Mutational analysis of a nanobody against a bacterial DUF3764 domain-containing protein

The site on this bacterial DUF3764 domain-containing protein posed a mixed chemical problem: a binder had to cover alanines and aromatic rings on a largely helical surface while accommodating the charged, mostly acidic, side chains around them. A script mutated a 117-residue nanobody, applying each mutation to the current lead, the best design up to that round. All structures were modelled and all binding outcomes predicted from them, not measured.

Target sequence: MPTVIMRGKLEKSYDHWVAAFDAHESARKAVGLNVLYRGHDLNDSGVIHIVMHTPSMETVSKFMQDNAEYIKESGNVPGSVELTVCSDM

Starting nanobody: EVQLVESGGGLVQPGGSLTLSCAASGFTFSDYSMAWYRQAPGKKRELVAFIFPSGIKAYMDSVKGRFTISRDNAKNSVYLQMNSLRAEDTAVYYCAAYDEYDNPDSWGQGTLVTVSS

Here is the predicted structure of the unmutated complex.
């Protein structure tokens, strides 16, 4: 089960994004995504980092496609997301 | 001067229903995402539900299927319909407002919901 490290940029405040992100947890759980960490760069609250377990990269890709409007409205700049795919251990 | 005024709290039996309201003023309400939070005695304030200006909404797992957030931009109001209430829903409920560029930590005074038989 891969670990995905995501880096993204915000066009809305971090407090707005994090509230929207946390409210979206049931949608992530429904497809097997498990968030291990979410936060922002210490020196830049407009840069976010998310660490999660996923059943597959296809799951992450489909979730992002299916929820693109929600993710955009949360403040995550479209096209700014960088992914690093890591081993579980 | 952002003002948020919650109302509609009260004493209700388990399995009962309540509707909370939050009246907003001092900002362009239709531009702001809104949320409901709650704080039980001795616990940290926790997110309950979130709603974007577009009407897109989401819920924490503890309330999904039982609570419904809604907004009426003409009345500058956000609502929380609470059904199938449980003892663990007992808390002071707060509404919050967010904008696109500022981090307004704007909270109302809260409204108490007590679920007890």
């Amino acid at each position: 089960m891969p670990t995905v490290i995501m880096r993204g940029k915000l066009e809305k405040s971090y407090d707005h994004w994090v509230a929207a992100f946390d409210a979206h947890e049931s949608a992530r759980k429904a497809v097997g995504l498990n968030v291990l960490y979410r936060g922002h760069d210490l020196n830049d609250s407009g840069v976010i980092h998310i660490v999660m377990h996923t059943p597959s990269m296809e799951t992450v890709s489909k979730f992002m496609q299916d929820n693109a409007e929600y993710i955009k409205e949360s403040g995550n700049v479209p096209g700014s997301v960088e992914l690093t795919v890591c081993s579980d251990m | 001067e952002v003002q948020l005024v919650e109302s509609g709290g009260g004493l209700v039996q388990p399995g009962g229903s309540l509707t909370l309201s939050c009246a907003a003023s001092g900002f362009t309400f239709s531009d702001y995402s809104m949320a409901w939070y709650r704080q039980a005695p001795g616990k940290k304030r926790e997110l309950v539900a979130f709603i974007f200006p577009s009407g897109i909404k989401a819920y924490m797992d503890s309330v999904k299927g039982r609570f419904t957030i809604s907004r009426d931009n003409a009345k500058n109001s956000v609502y929380l319909q609470m059904n199938s209430l449980r003892a663990e829903d007992t808390a002071v409920y707060y509404c919050a407002a967010y904008d696109e560029y500022d981090n307004p930590d704007s909270w109302g005074q809260g409204t108490l919901v007590t679920v007890s038989s």

Residues were numbered sequentially along each chain, not by an antibody scheme.

The first round tested A58L in the binder's CDR2, where alanine lay against target A23 and Y70. Predicted binding went down. Leucine could not be placed reliably, and may have been too large for the space.

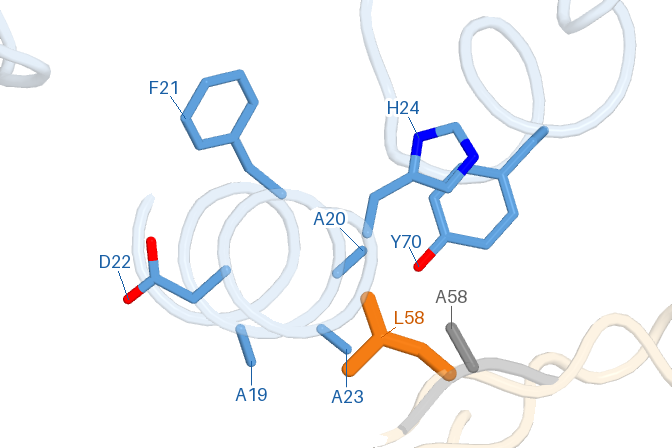
A58L overlaid on the earlier pose near target A23 and Y70, with the old side chain gray, the new one orange and target residues blue. In every panel, a dashed line is a polar contact in that particular model; only those that persist from model to model count as bonds in the text.

Y98L replaced a CDR3 tyrosine that rested on target D15, H16 and A19. The computed verdict was weaker binding. No dependable pose emerged, although the shorter, branched leucine plausibly lacked the reach to span this patch.

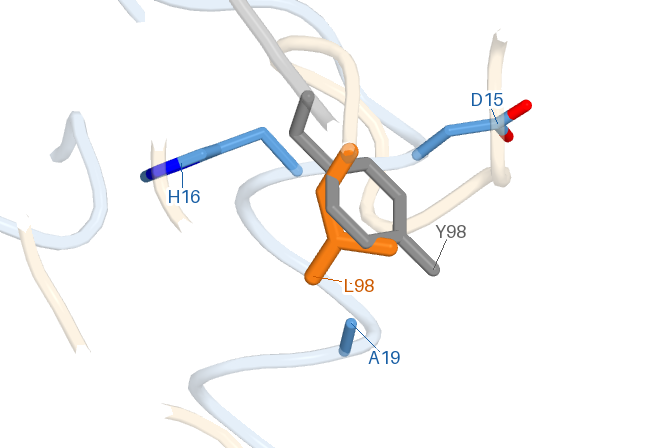
Y98L overlaid on the earlier pose beside target D15, H16 and A19.

Y98R exchanged the same tyrosine for arginine. In predicted binding, this was neither a gain nor a loss, and tyrosine was retained. Arginine only grazed target H16 and A19, but new backbone hydrogen bonds from binder Y59 to target S26 and from binder D99 to target S13 may have compensated.

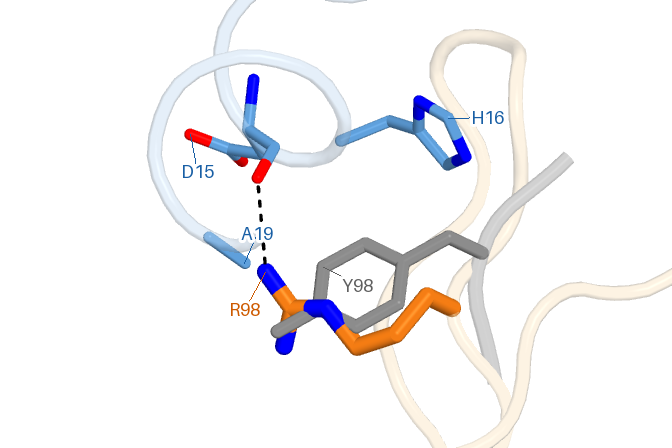
Y98R with target D15, H16 and A19.

F52M altered a CDR2 phenylalanine that contacted target H16, A20, Y70, E73 and S74. It was a setback for modelled binding. The resulting pose was uncertain; a flexible methionine probably could not substitute for a flat ring bridging two helical segments.

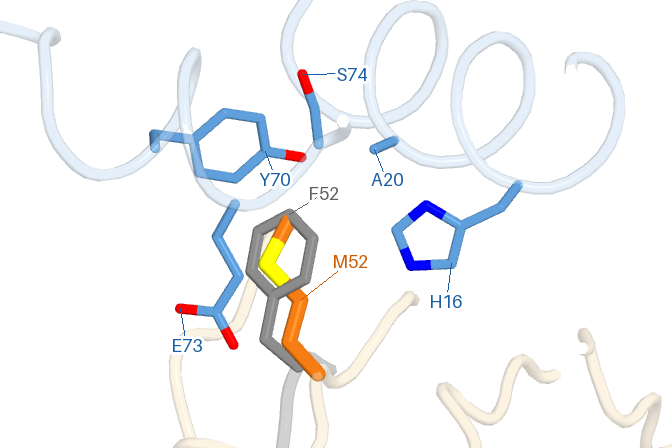
F52M with target H16, A20, Y70, E73 and S74.

K57V replaced a CDR2 lysine that only brushed target Y70. The complex was predicted to be about equally stable, and the mutation was not kept. Valine made similarly marginal contact, suggesting that this side chain contributed little.

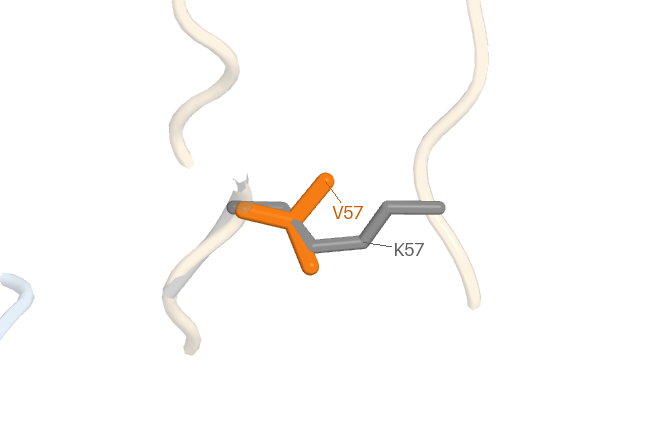
K57V, with no target residue near enough to draw.

F50L changed a CDR2 ring that covered target H16, A19 and A20. Our calculations indicated that it disfavored complex formation. Leucine's contacts could not be established, but hydrophobicity alone seemed insufficient without the broad aromatic face.

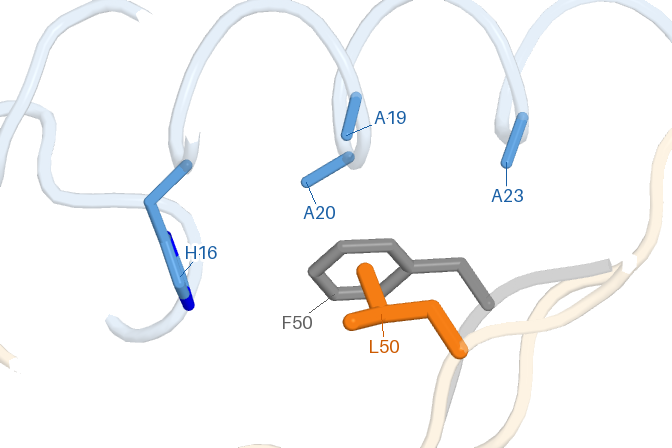
F50L with target H16, A19, A20 and A23.

F52E put a carboxylate in place of the ring lying between target H16 and A20 and the helix bearing Y70. Predicted binding fell. The model gave no trustworthy pose; loss of ring packing was a likely cause, perhaps compounded by repulsion from target E73.

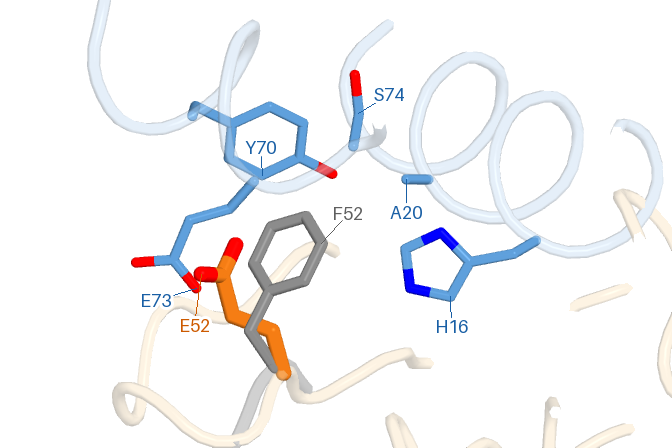
F52E overlaid on the earlier pose among target H16, A20, Y70 and E73.

N103Y replaced a CDR3 asparagine that touched and hydrogen-bonded to target D15. Computed binding held about steady, and the starting design remained the current lead. Tyrosine's placement was doubtful, so the contacts could not explain this tolerance.

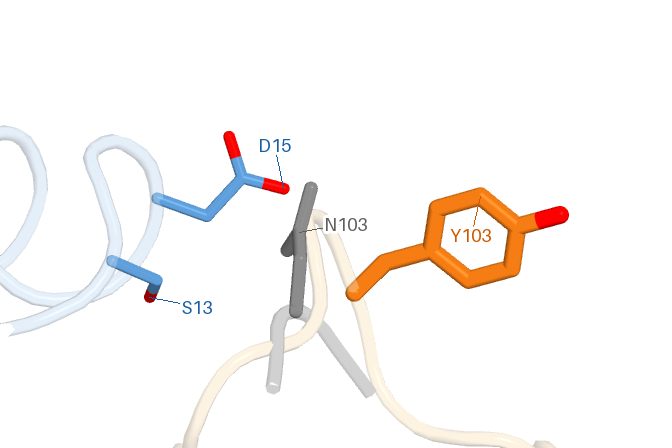
N103Y overlaid on the earlier pose near target S13 and D15.

P104G changed the neighboring CDR3 proline, which had no persistent target contact. In predicted binding it was a large improvement, and the variant became the current lead. The glycine backbone hydrogen-bonded to target D15. Binder F50 and M60 gained contact with target A23, binder I56 reached target E73, and binder D61 no longer sat near the like charge of target E25. Binder L47 and F50 lost contact with target A19 and H16, respectively. Proline has a constrained backbone and no amide hydrogen, so glycine probably supplied both a donor and the freedom to orient it.

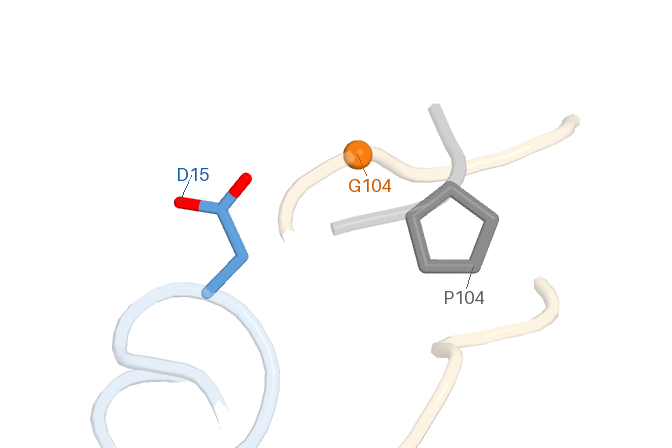
P104G with target D15.

On this lead, D102W replaced a CDR3 aspartate that scarcely reached target S13. The mutation was detrimental to modelled binding. Tryptophan lay against target D15, but the surrounding contact changes that had accompanied P104G were reversed, returning binder D61 to the vicinity of target E25. The bulky ring may have pushed the binder toward its earlier seating.

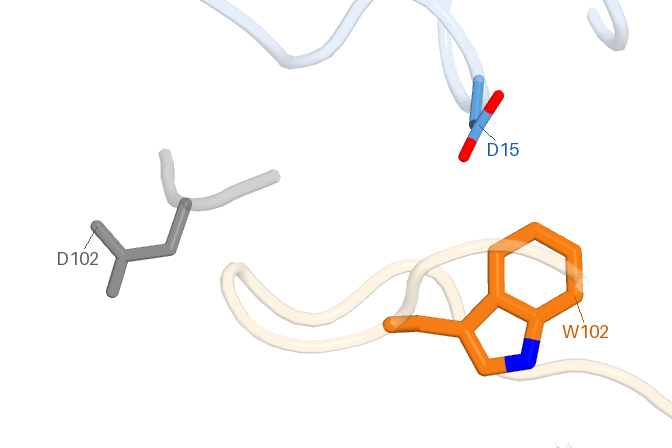
D102W near target D15, with the previous binder overlaid on the new pose.

G104A added a methyl group to the glycine whose backbone bonded to target D15. The complex was predicted to be less stable. Alanine kept no consistent target contact, and binder D61 lost its hydrogen bond to target S26. Because alanine also has an amide hydrogen, glycine's advantage probably depended on its flexibility or small size.

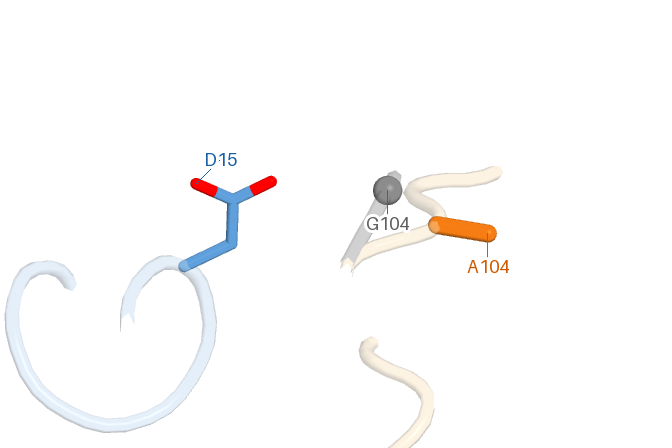
G104A with target D15.

A58W placed tryptophan at the CDR2 alanine facing target A23 and Y70. The calculations indicated less favorable complex formation. Tryptophan additionally reached target H24 and S26, but binder I56 lost target Y70, and binder M60 lost target A23 and E25. The added bulk apparently made contacts at its neighbors' expense.

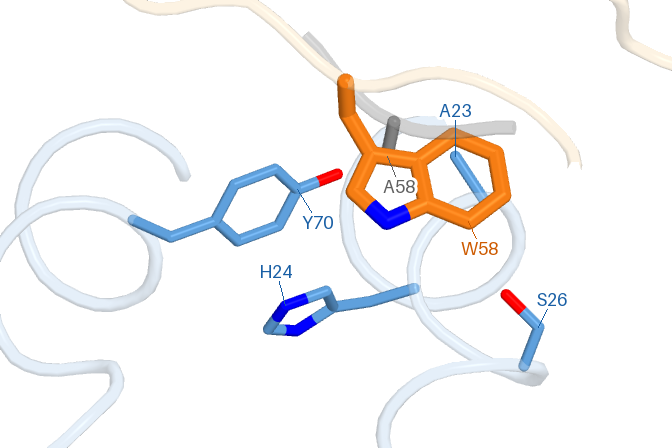
A58W with target A23, H24, S26 and Y70.

E100Y replaced a CDR3 glutamate that touched target K12 and H16, formed a salt bridge with that lysine and a backbone hydrogen bond with target S13, and lay near target E73. Predicted binding stayed roughly flat, so glutamate was kept. Tyrosine preserved the packing and backbone bond, and losing the salt bridge may have been offset by relief of repulsion from E73.

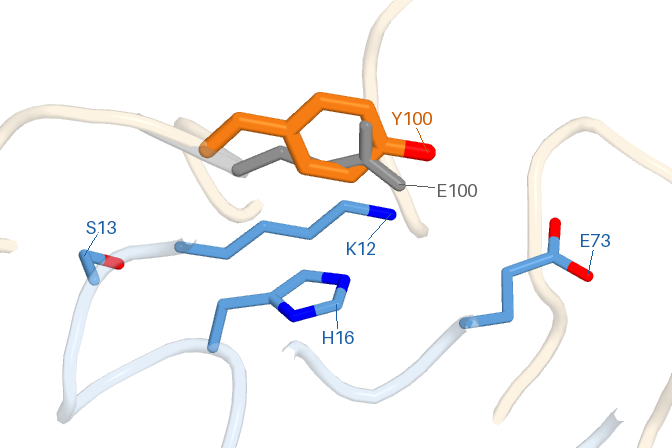
E100Y with target K12, S13, H16 and E73.

Y98H put a smaller ring at the CDR3 tyrosine, which in the current lead contacted target H16 and A19. Computed binding worsened. Histidine retained only A19, and binder I56 and M60 also lost packing. As with leucine, insufficient reach was a possible cause, consistent with the tolerance of the longer arginine.

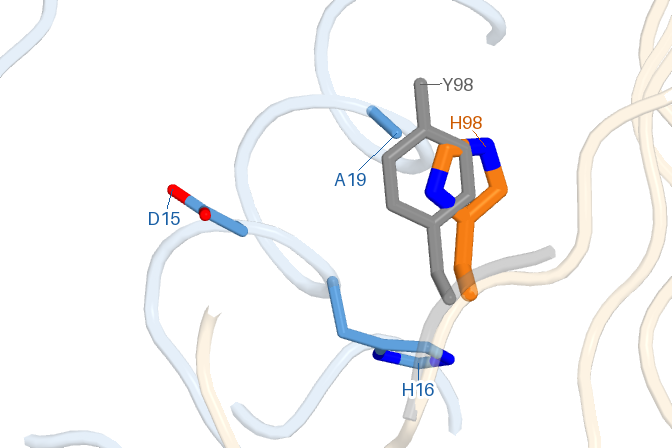
Y98H with target D15, H16 and A19.

I56R changed a CDR2 isoleucine lying against target E69, Y70 and E73. In predicted binding it was an improvement, and it joined P104G in the current lead. Arginine maintained contact with E69 and Y70 and formed a salt bridge with E73, while binder Y98 regained contact with target D15. A long aliphatic stem ending in a positive charge probably suited this acidic helix face.

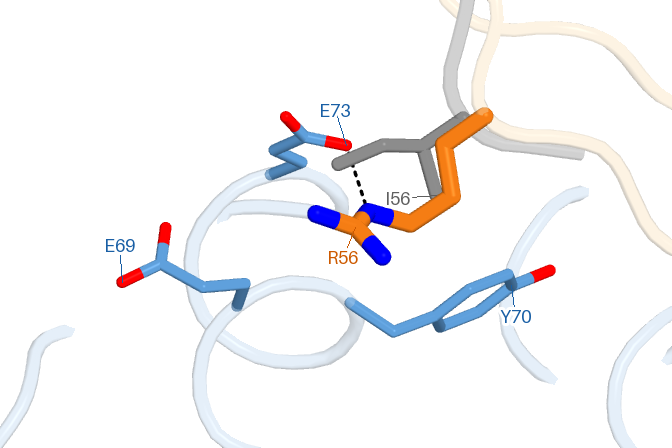
I56R with target E69, Y70 and E73.

A58M introduced a flexible chain at the alanine contacting target A23 and Y70. It was a large setback for modelled binding. Methionine also reached target H24, but framework residues D61 and K64 of the binder lost their hydrogen bonds to target S26, although the backbone of binder Y59 gained one. Together with leucine and tryptophan, this suggested that close approach required a small residue here.

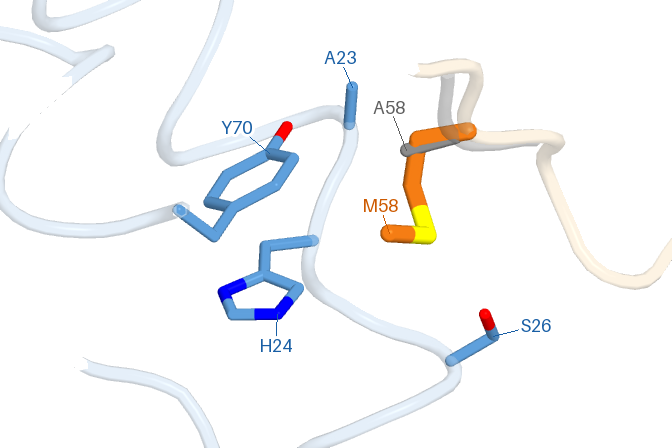
A58M with target A23, H24, S26 and Y70.

R56G removed the side chain that rested on target E69 and Y70 and paired with E73. The complex was predicted to be far less stable. Glycine hardly touched E73, and binder D61 lost its hydrogen bond to target S26. Losing both packing and charge pairing probably accounted for the drop.

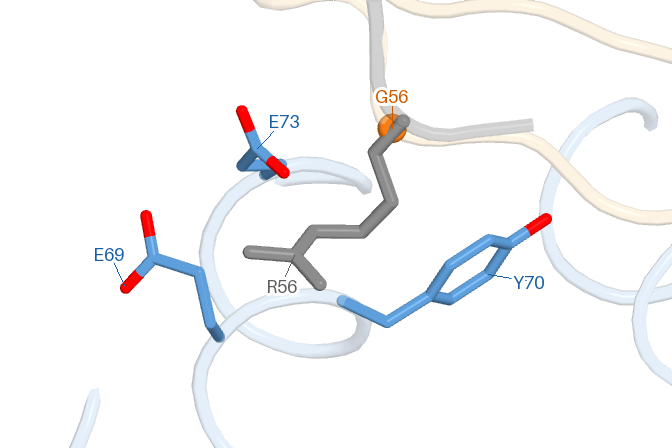
R56G with target E69, Y70 and E73.

R56F exchanged the same salt-bridging arginine for an aromatic ring. Our calculations indicated that this strongly disfavored complex formation. Phenylalanine touched target E69 and E73 but lost Y70 and the salt bridge, implying that bulk alone was a poor match for these carboxylates.

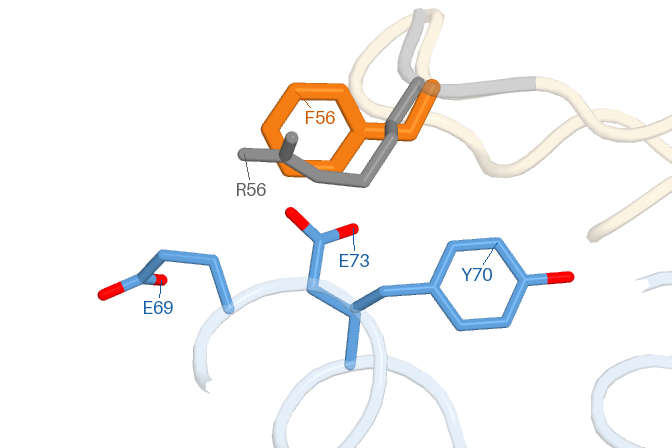
R56F with target E69, Y70 and E73.

F52I substituted a branched aliphatic residue for the ring contacting target H16, A20, Y70, E73 and S74. Predicted binding fell sharply. As with methionine and glutamate, no reliable pose was found, supporting the inference that the ring's shape mattered.

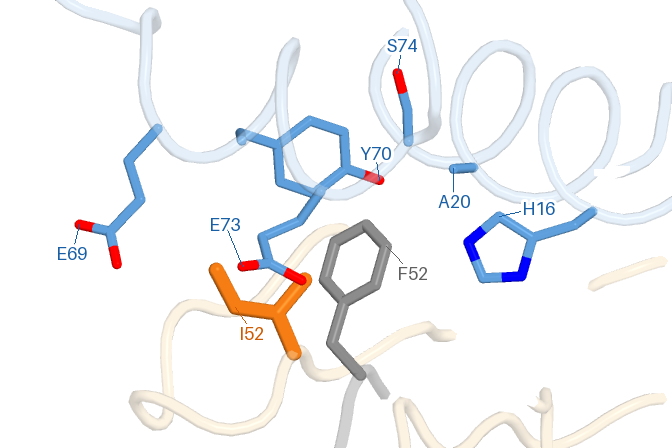
F52I with target H16, A20, Y70, E73 and S74.

The best design overall carried P104G and I56R. Its interface was modelled with confidence, and it was predicted to bind far better than the starting nanobody.

Final nanobody: EVQLVESGGGLVQPGGSLTLSCAASGFTFSDYSMAWYRQAPGKKRELVAFIFPSGRKAYMDSVKGRFTISRDNAKNSVYLQMNSLRAEDTAVYYCAAYDEYDNGDSWGQGTLVTVSS

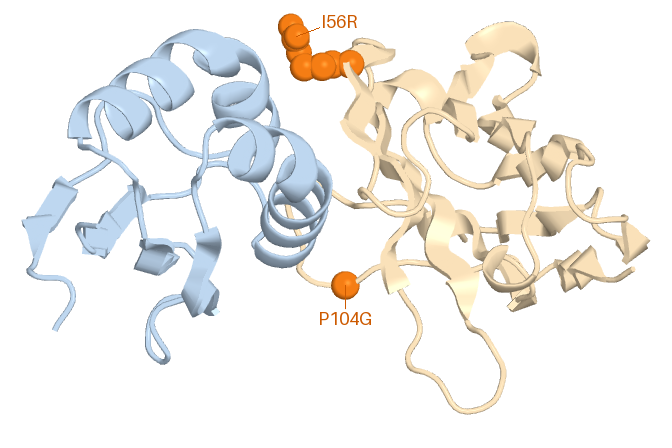
The final complex, with the target pale blue, the binder pale orange and the mutated positions, P104G and I56R, as orange spheres.

Taken together, the predictions favored a binder with aromatic rings at F50 and F52 over the target patch around A20, and a small residue at position 58 against target A23 and Y70. They favored arginine at 56 to pair with target E73, a long side chain such as tyrosine at 98, and glycine at 104 to present its backbone to target D15. Polar contacts completed the modelled interface, including those from binder D61 and K64 to target S26 and from the CDR3 backbone to target S13. The substitutions tried at binder positions 57, 100 and 103 made little predicted difference. The predictions argued against enlarging position 58, replacing the rings at 50 or 52 with nonaromatic residues, shortening 98, giving up the arginine at 56 or the glycine at 104, and placing tryptophan at 102.